Researcher: The target is antibiotic biosynthesis monooxygenase from Bifidobacterium: MQVIYATVHVKDENKTEFVRIMTELVTKSAAEPGCAGYNLLQREDDPNEFAFVEFWPTEEAHTAHCDTEHFQTLFPQACALIEGEVEGIISNVLV

The starting antibody Fv, with heavy (HC) and light (LC) chains each numbered sequentially, is: VH: QVQLVQSGAEVKKPGASVKVSCKASGYTFTDYTMNWMRQAPGQGLEWMGWIAIGTGNIKYADKFQGRVTFTLDTSISTAYMELSRLRSDDTAVYYCARSNRKYTAPIDYWGQGTLVTVSS VL: DVVMTQSPLSLPVTLGQPASISCRSSQSLVSVYSKNALHWYLQKPGQSPQLLIYKISNRASGVPDRFSGSGSGTDFTLKISRVEAEDVGVYYCMQNLYTPFTFGQGTKLEIK

Predicted complex (target, then binder):
């Protein structure tokens, strides 16, 4: 089980559009047969900080996700609305 | 026959603004992203940013943030780049070039370029 | 910013001989989201750049099969198996994994 975790900062003027795009991306990604979990999180004490948390049982499932039409078209648009870059950290589930 | 036709060469004084147009034909304009690059005389290529035509979402390169503005007129399939507070080191050929909106899609078709000369 | 470094910067080649251009990125172009965001462009004299190779190894439409691309991570190569007169120009690699998108400084290919 691989887990991807990444945090991003989104300015106030971009939050509504960012959440709209990510809602579609999350909804479609969660419906992929290879996806074990996909959520967009908002930090309680900093509502301009968001996190992507993704659960992929296999590396092949994550590779397939990155090739989907919804990822390929929506992810660049979300990246336009963040400050800086998105760089995920891959972790293994221990417990 | 994808085609990107840019506006003609311009001569500007320091402190002025320039607006370059890029008219697209031969494809569905709103399905693509428009990129802007420049090339100073005898130098390499520099990416200035992109605009996703269908949504209007924009990414500016940080170097140009605050001086560059991308706009659209989708009724005539035209993208615009405006650069303000011009300096002599803004002298360059400016290019529009499209890419598919997919993640990391290549920049595939380029306009002919627009020479902007900034001289006192 | 990701710095793209090309070698050589000047490449004189005899017609019909092979040519090879190296491109190195200052950081890996492998992420959890992509491993192939590296493209090659040719700018012929007096022309706009044109797409030559995309996503490391795929030839653009109309590009002859004597052009090939390879590499991964930080090291990429463009090869021309037999240089023809029409191949003269400046070759650029470009990465679009990280913003700003960045180009190599260019390799000027000339017939000697």
């Amino acid at each position: 089980m691989q887990v991807i975790y990444a945090t991003v900062h989104v300015k106030d003027e971009n939050k509504t559009e960012f959440v709209r795009i990510m809602t579609e991306l999350v909804t479609k990604s969660a419906a992929e047969p290879g996806c074990a979990g996909y959520n967009l999180l908002q930090r309680e004490d900093d509502p301009n900080e968001f996190a992507f948390v993704e659960f992929w049982p296999t590396e092949e499932a994550h590779t397939a996700h990155c090739d989907t039409e919804h990822f390929q078209t929506l992810f660049p648009q979300a990246c336009a609305l963040i400050e800086g870059e998105v760089e995920g950290i891959i972790s293994n589930v221990l417990v | 026959q994808v085609q990107l036709v840019q506006s003609g060469a311009e001569v500007k004084k320091p402190g002025a603004s320039v607006k370059v147009s890029c008219k697209a034909s031969g494809y569905t304009f709103t399905d693509y992203t428009m990129n802007w690059m420049r090339q100073a005389p005898g130098q390499g290529l520099e990416w200035m940013g992109w605009i996703a035509i269908g949504t209007g979402n924009i990414k500016y390169a940080d170097k140009f943030q605050g001086r560059v503005t991308f706009t659209l007129d989708t009724s005539i399939s035209t993208a615009y780049m405006e650069l303000s507070r011009l300096r002599s080191d803004d002298t360059a050929v400016y290019y529009c070039a499209r890419s598919n909106r997919k993640y990391t899609a290549p920049i595939d078709y380029w306009g002919q370029g627009t020479l902007v000369t900034v001289s006192s | 910013d990701v710095v793209m470094t090309q070698s050589p910067l000047s490449l004189p080649v005899t017609l019909g001989q092979p040519a090879s251009i190296s491109c190195r990125s200052s950081q890996s172009l492998v992420s959890v989201y992509s491993k192939n965001a590296l493209h090659w462009y040719l700018q012929k004299p007096g022309q706009s750049p044109q797409l030559l190779i995309y996503k490391i190894s795929n030839r653009a439409s109309g590009v002859p099969d004597r052009f090939s691309g390879s590499g991964s991570g930080t090291d990429f190569t463009l090869k021309i198996s037999r240089v023809e007169a029409e191949d003269v120009g400046v070759y650029y690699c470009m990465q679009n994994l990280y913003t700003p998108f960045t180009f190599g400084q260019g390799t000027k290919l000339e017939i000697k």

Modeller: Every structure and binding outcome here is a computed prediction, and none is measured in an assay.

Researcher: LC Val32 rests against target Gly88 and Ile90. Is LC V32H predicted to improve on the starting design, our template?

Modeller: No, it is a step backward. The mutant has no reliable pose, so its contacts are uncertain. A larger, polar ring may fit poorly where valine meets this nonpolar patch.

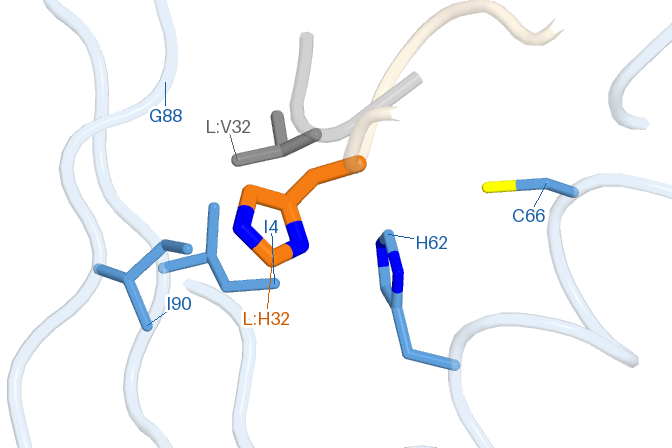
LC V32H, with the old side chain gray, the new one orange, and target Ile4, His62, Cys66, Gly88 and Ile90 blue. Here and below, any dashes link polar atoms that lie close in one sampled model; the text follows the consensus of the predictions, so the two can differ.

Researcher: Does LC V32Y, at the same patch, improve predicted binding?

Modeller: No, it makes predicted binding worse, again without a dependable pose. Both rings lose to valine, which suggests limited room.

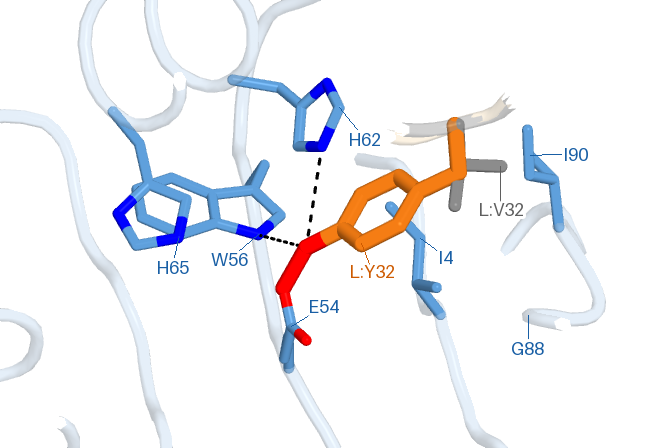
LC V32Y, with target residues including Ile4, Trp56, Gly88 and Ile90.

Researcher: HC Tyr103 lies against target Phe71, Gln72, Phe75 and Pro76, and its backbone hydrogen-bonds to Gln72. How would you classify HC Y103Q?

Modeller: Affinity-reducing, as predicted. Its placement is uncertain, but glutamine probably cannot replace the broad aromatic face that covers this largely hydrophobic helical surface.

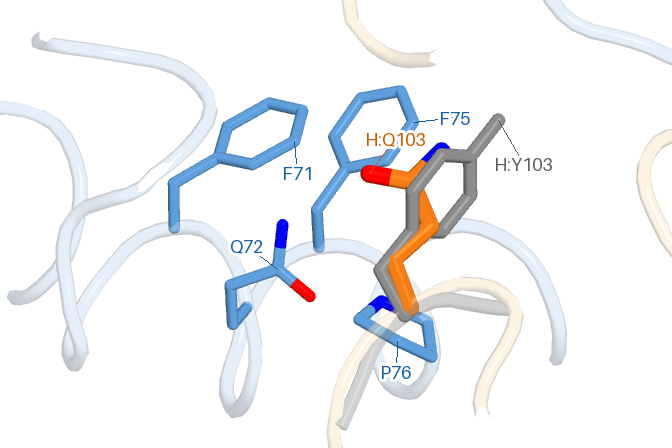
HC Y103Q overlaid on the template's pose, with target Phe71, Gln72, Phe75 and Pro76.

Researcher: LC Tyr33 contacts target Phe71, Phe75 and Val86. Is LC Y33I expected to be an improvement?

Modeller: No, a step backward, with no trustworthy pose. Isoleucine is hydrophobic too, so the ring's reach and flat shape probably matter.

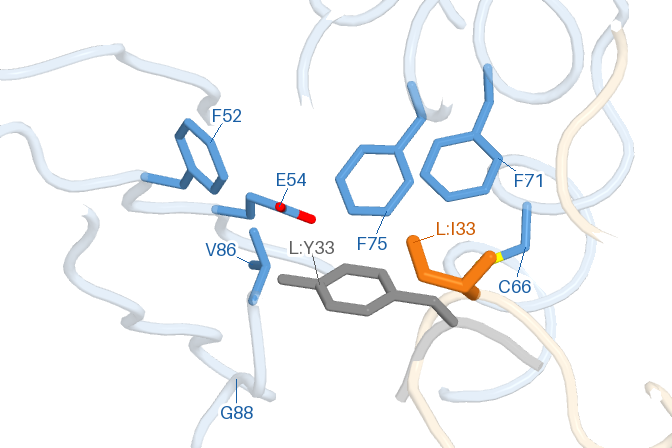
LC Y33I overlaid on the template's pose, with target residues including Phe71, Phe75 and Val86.

Researcher: HC Lys59 leans on target Ala80. Does HC K59Q improve binding?

Modeller: No, predicted binding worsens, and the complex is not confidently modelled. Lysine's long aliphatic stem or its charge may help, but the contacts don't settle which.

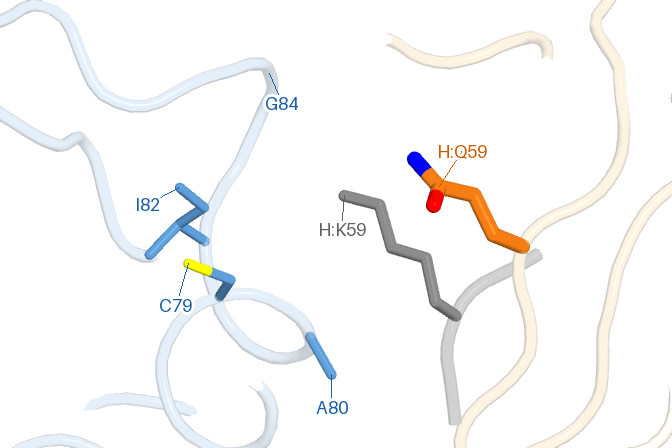
HC K59Q, with target Cys79, Ala80, Ile82 and Gly84.

Researcher: LC Ser34 has no consistent target contact. Is LC S34H affinity-enhancing, affinity-reducing or neutral?

Modeller: It is predicted to be affinity-reducing, with an uncertain pose. No lost serine contact explains this, though histidine might crowd the loop carrying LC Val32 and Tyr33.

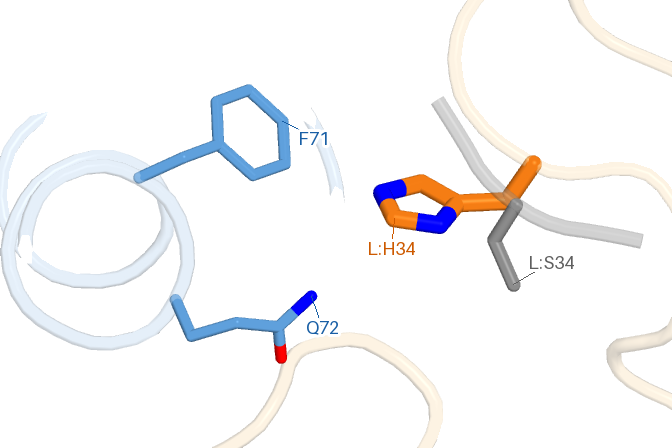
LC S34H, with target Phe71 and Gln72.

Researcher: HC Arg101 sits against target Thr73. Is HC R101P predicted to improve on the template, still our starting design?

Modeller: Yes, a large improvement, and it becomes the template. Proline only grazes target Gln72 and Pro76, while HC Lys59 loses target Ala80 and LC Tyr33 loses target Val86. The contacts don't explain the gain. Proline restricts the backbone, so it may hold CDR-H3 in a shape that presents HC Lys102 and Tyr103 well.

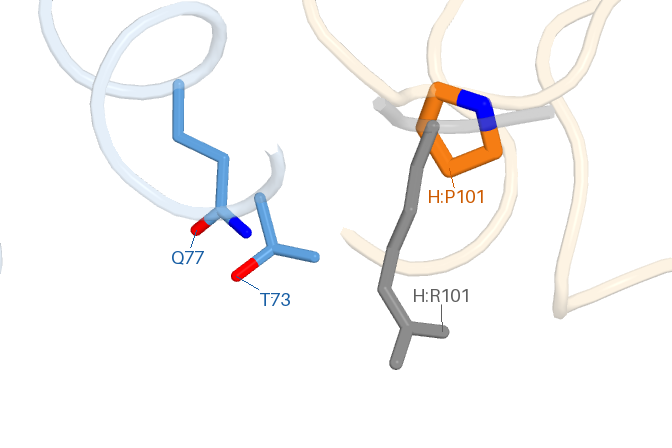
HC R101P, with target Thr73 and Gln77.

Researcher: HC Asn57, in CDR-H2, just brushes target Gln77, Ala80 and Leu81. Does HC N57I improve predicted binding?

Modeller: Yes, and it is carried forward. Isoleucine settles against target Gln77 and Leu81. The HC Lys59 contact with target Ala80 returns, as does that of LC Tyr33 with target Val86, although LC Val32 loses one with target Ile4. A branched hydrocarbon probably suits this helix face better than a polar amide.

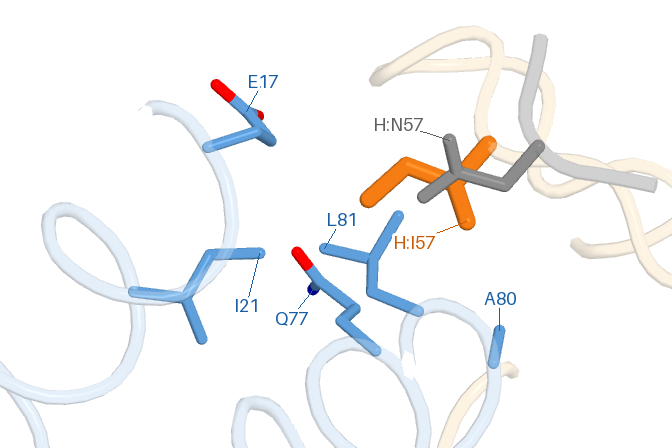
HC N57I, with target Glu17, Ile21, Gln77, Ala80 and Leu81.

Researcher: HC Ala52 makes no lasting contact with the target. How do you classify HC A52N?

Modeller: Affinity-enhancing in the predictions, so it joins the template. Asparagine lightly touches target Gln77, and HC Tyr103 loses a hydrogen bond to target Gln72 while keeping the backbone-to-backbone one. These changes don't clearly explain the gain.

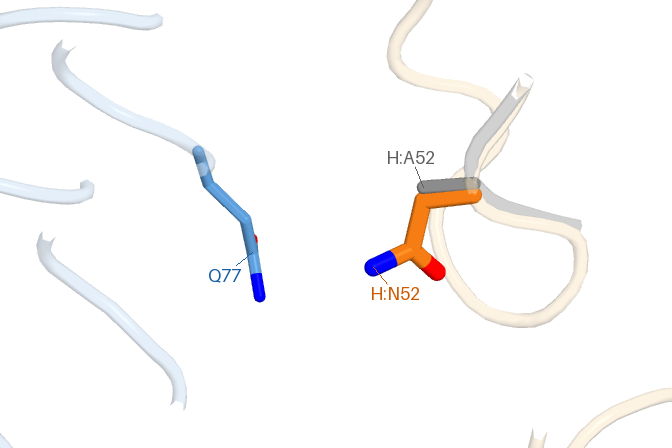
HC A52N, with target Gln77.

Researcher: LC Ile56, in CDR-L2, has no stable target contact. Is LC I56V a predicted improvement?

Modeller: No, roughly equal, so the template stays. Valine doesn't engage the target either, which probably makes the trimming harmless. HC Tyr103 regains its lost hydrogen bond to target Gln72, without evident benefit.

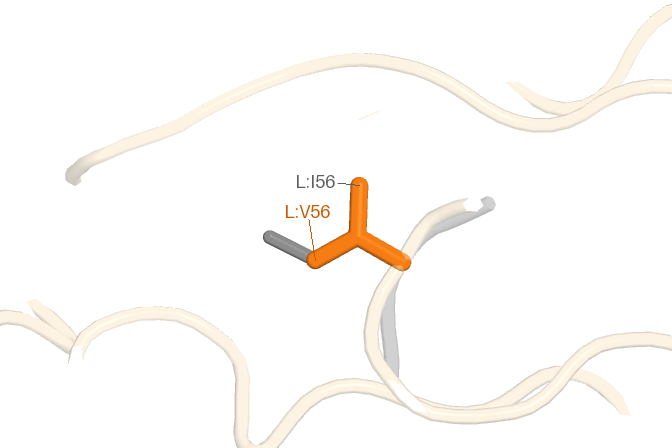
LC I56V, with no target residue near enough to draw.

Researcher: LC Tyr98 rests on target Glu85. Does LC Y98N improve binding?

Modeller: No, it is predicted to be roughly neutral. Asparagine also lies against target Glu85, suggesting that this contact needs no ring.

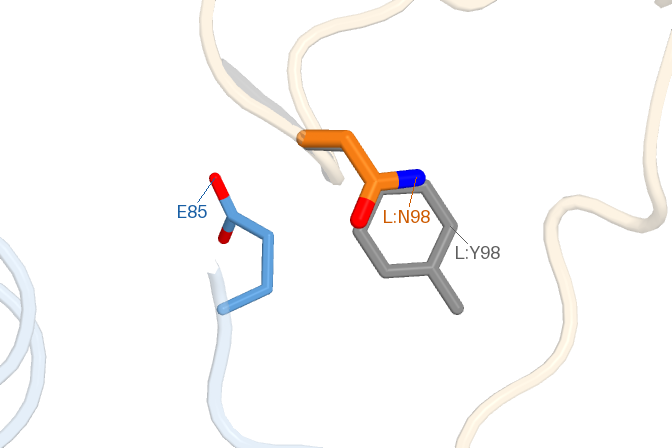
LC Y98N, with target Glu85.

Researcher: HC Thr33, in CDR-H1, lacks a persistent target contact. How would you classify HC T33D?

Modeller: Neutral for predicted affinity. Aspartate finds no regular partner either, so its charge probably lies outside the working interface.

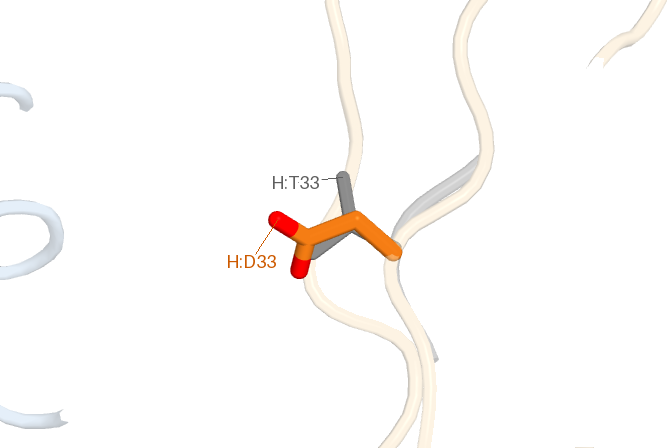
HC T33D, with no target residue close enough to show.

Researcher: HC Tyr103 still covers target Phe71, Gln72, Phe75 and Pro76. Is the HC Y103F mutant predicted to beat the template?

Modeller: No, they are roughly equal. Phenylalanine keeps those contacts and the backbone hydrogen bond with target Gln72. Alongside glutamine's loss on the starting template, this suggests that the ring matters and the hydroxyl is dispensable.

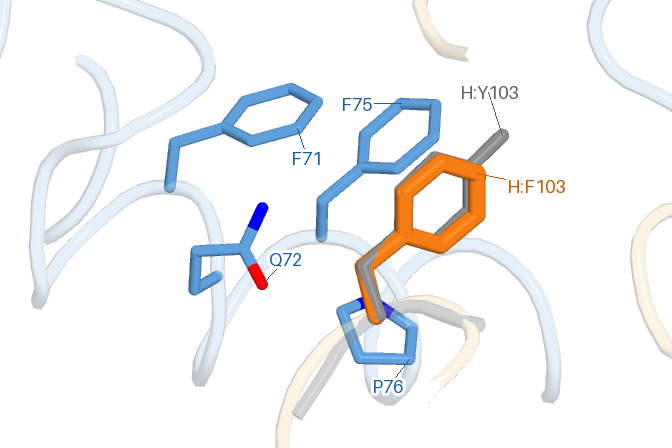
HC Y103F, with target Phe71, Gln72, Phe75 and Pro76.

Researcher: HC Ile53 doesn't consistently touch the target. Does HC I53V improve modelled binding?

Modeller: No, it is roughly neutral. Valine makes no firm contact either, so shortening this side chain probably costs the interface nothing.

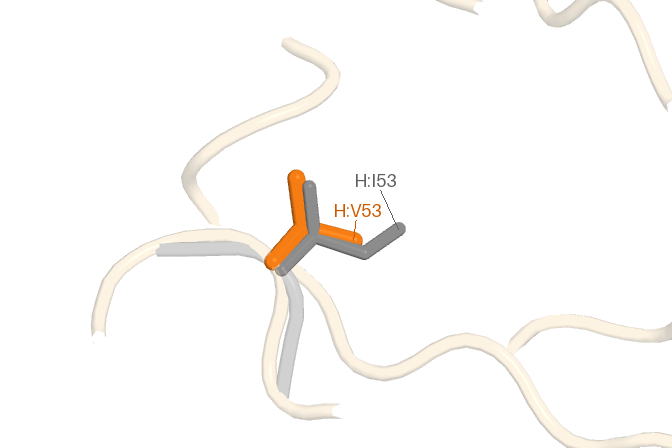
HC I53V, with no target residue near enough to include.

Researcher: LC Tyr33 now hydrogen-bonds to target Glu54, besides contacting Phe71, Phe75 and Val86. How do you classify LC Y33V?

Modeller: It is predicted to be affinity-reducing. Valine meets target Cys66 and Phe71 but loses Glu54, Phe75 and Val86, and HC Tyr103 loses target Phe71. Like isoleucine, valine probably lacks the reach to span this site, and it has no hydroxyl to offer.

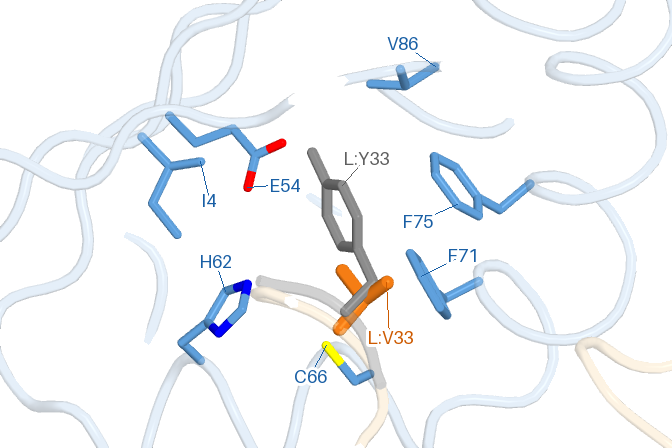
LC Y33V, with target residues including Glu54, Cys66, Phe71, Phe75 and Val86.

Researcher: Which design is best overall?

Modeller: HC A52N+N57I+R101P, which has a confidently modelled interface and is predicted to bind far better than the start: VH: QVQLVQSGAEVKKPGASVKVSCKASGYTFTDYTMNWMRQAPGQGLEWMGWINIGTGIIKYADKFQGRVTFTLDTSISTAYMELSRLRSDDTAVYYCARSNPKYTAPIDYWGQGTLVTVSS VL: DVVMTQSPLSLPVTLGQPASISCRSSQSLVSVYSKNALHWYLQKPGQSPQLLIYKISNRASGVPDRFSGSGSGTDFTLKISRVEAEDVGVYYCMQNLYTPFTFGQGTKLEIK

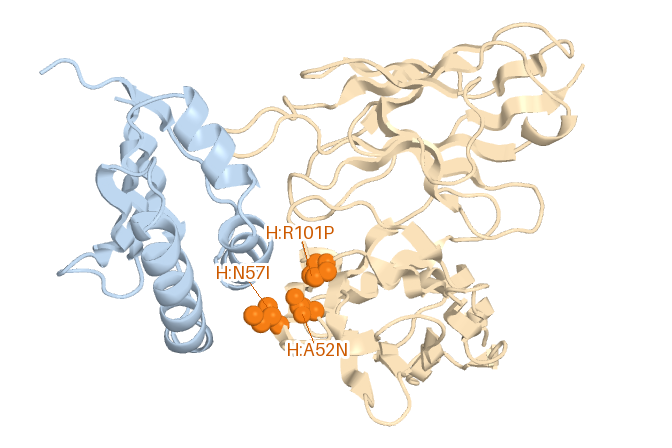
The final complex, with the target pale blue, the binder pale orange and the mutated side chains as orange spheres.

Researcher: What does this target want from a binder?

Modeller: The predictions favor aromatic rings against target Phe71 and Phe75: tyrosine or phenylalanine at HC 103, whose backbone pairs with target Gln72, and tyrosine at LC 33, which also reaches target Glu54. HC Lys102 forms a salt bridge with target Glu69, LC Thr99 hydrogen-bonds to target Glu85, and HC Trp50 covers target Ala80, though no mutant tests these positions.

Around that core, they favor proline at HC 101, hydrophobic isoleucine at HC 57 against target Gln77, asparagine at HC 52, lysine at HC 59, and compact valine and serine at LC 32 and 34. HC 33 and 53 and LC 56 and 98 tolerate the mutations tried, without gain. The predictions argue against rings at LC 32, histidine at LC 34, short branched side chains at LC 33, and glutamine at HC 59 or 103.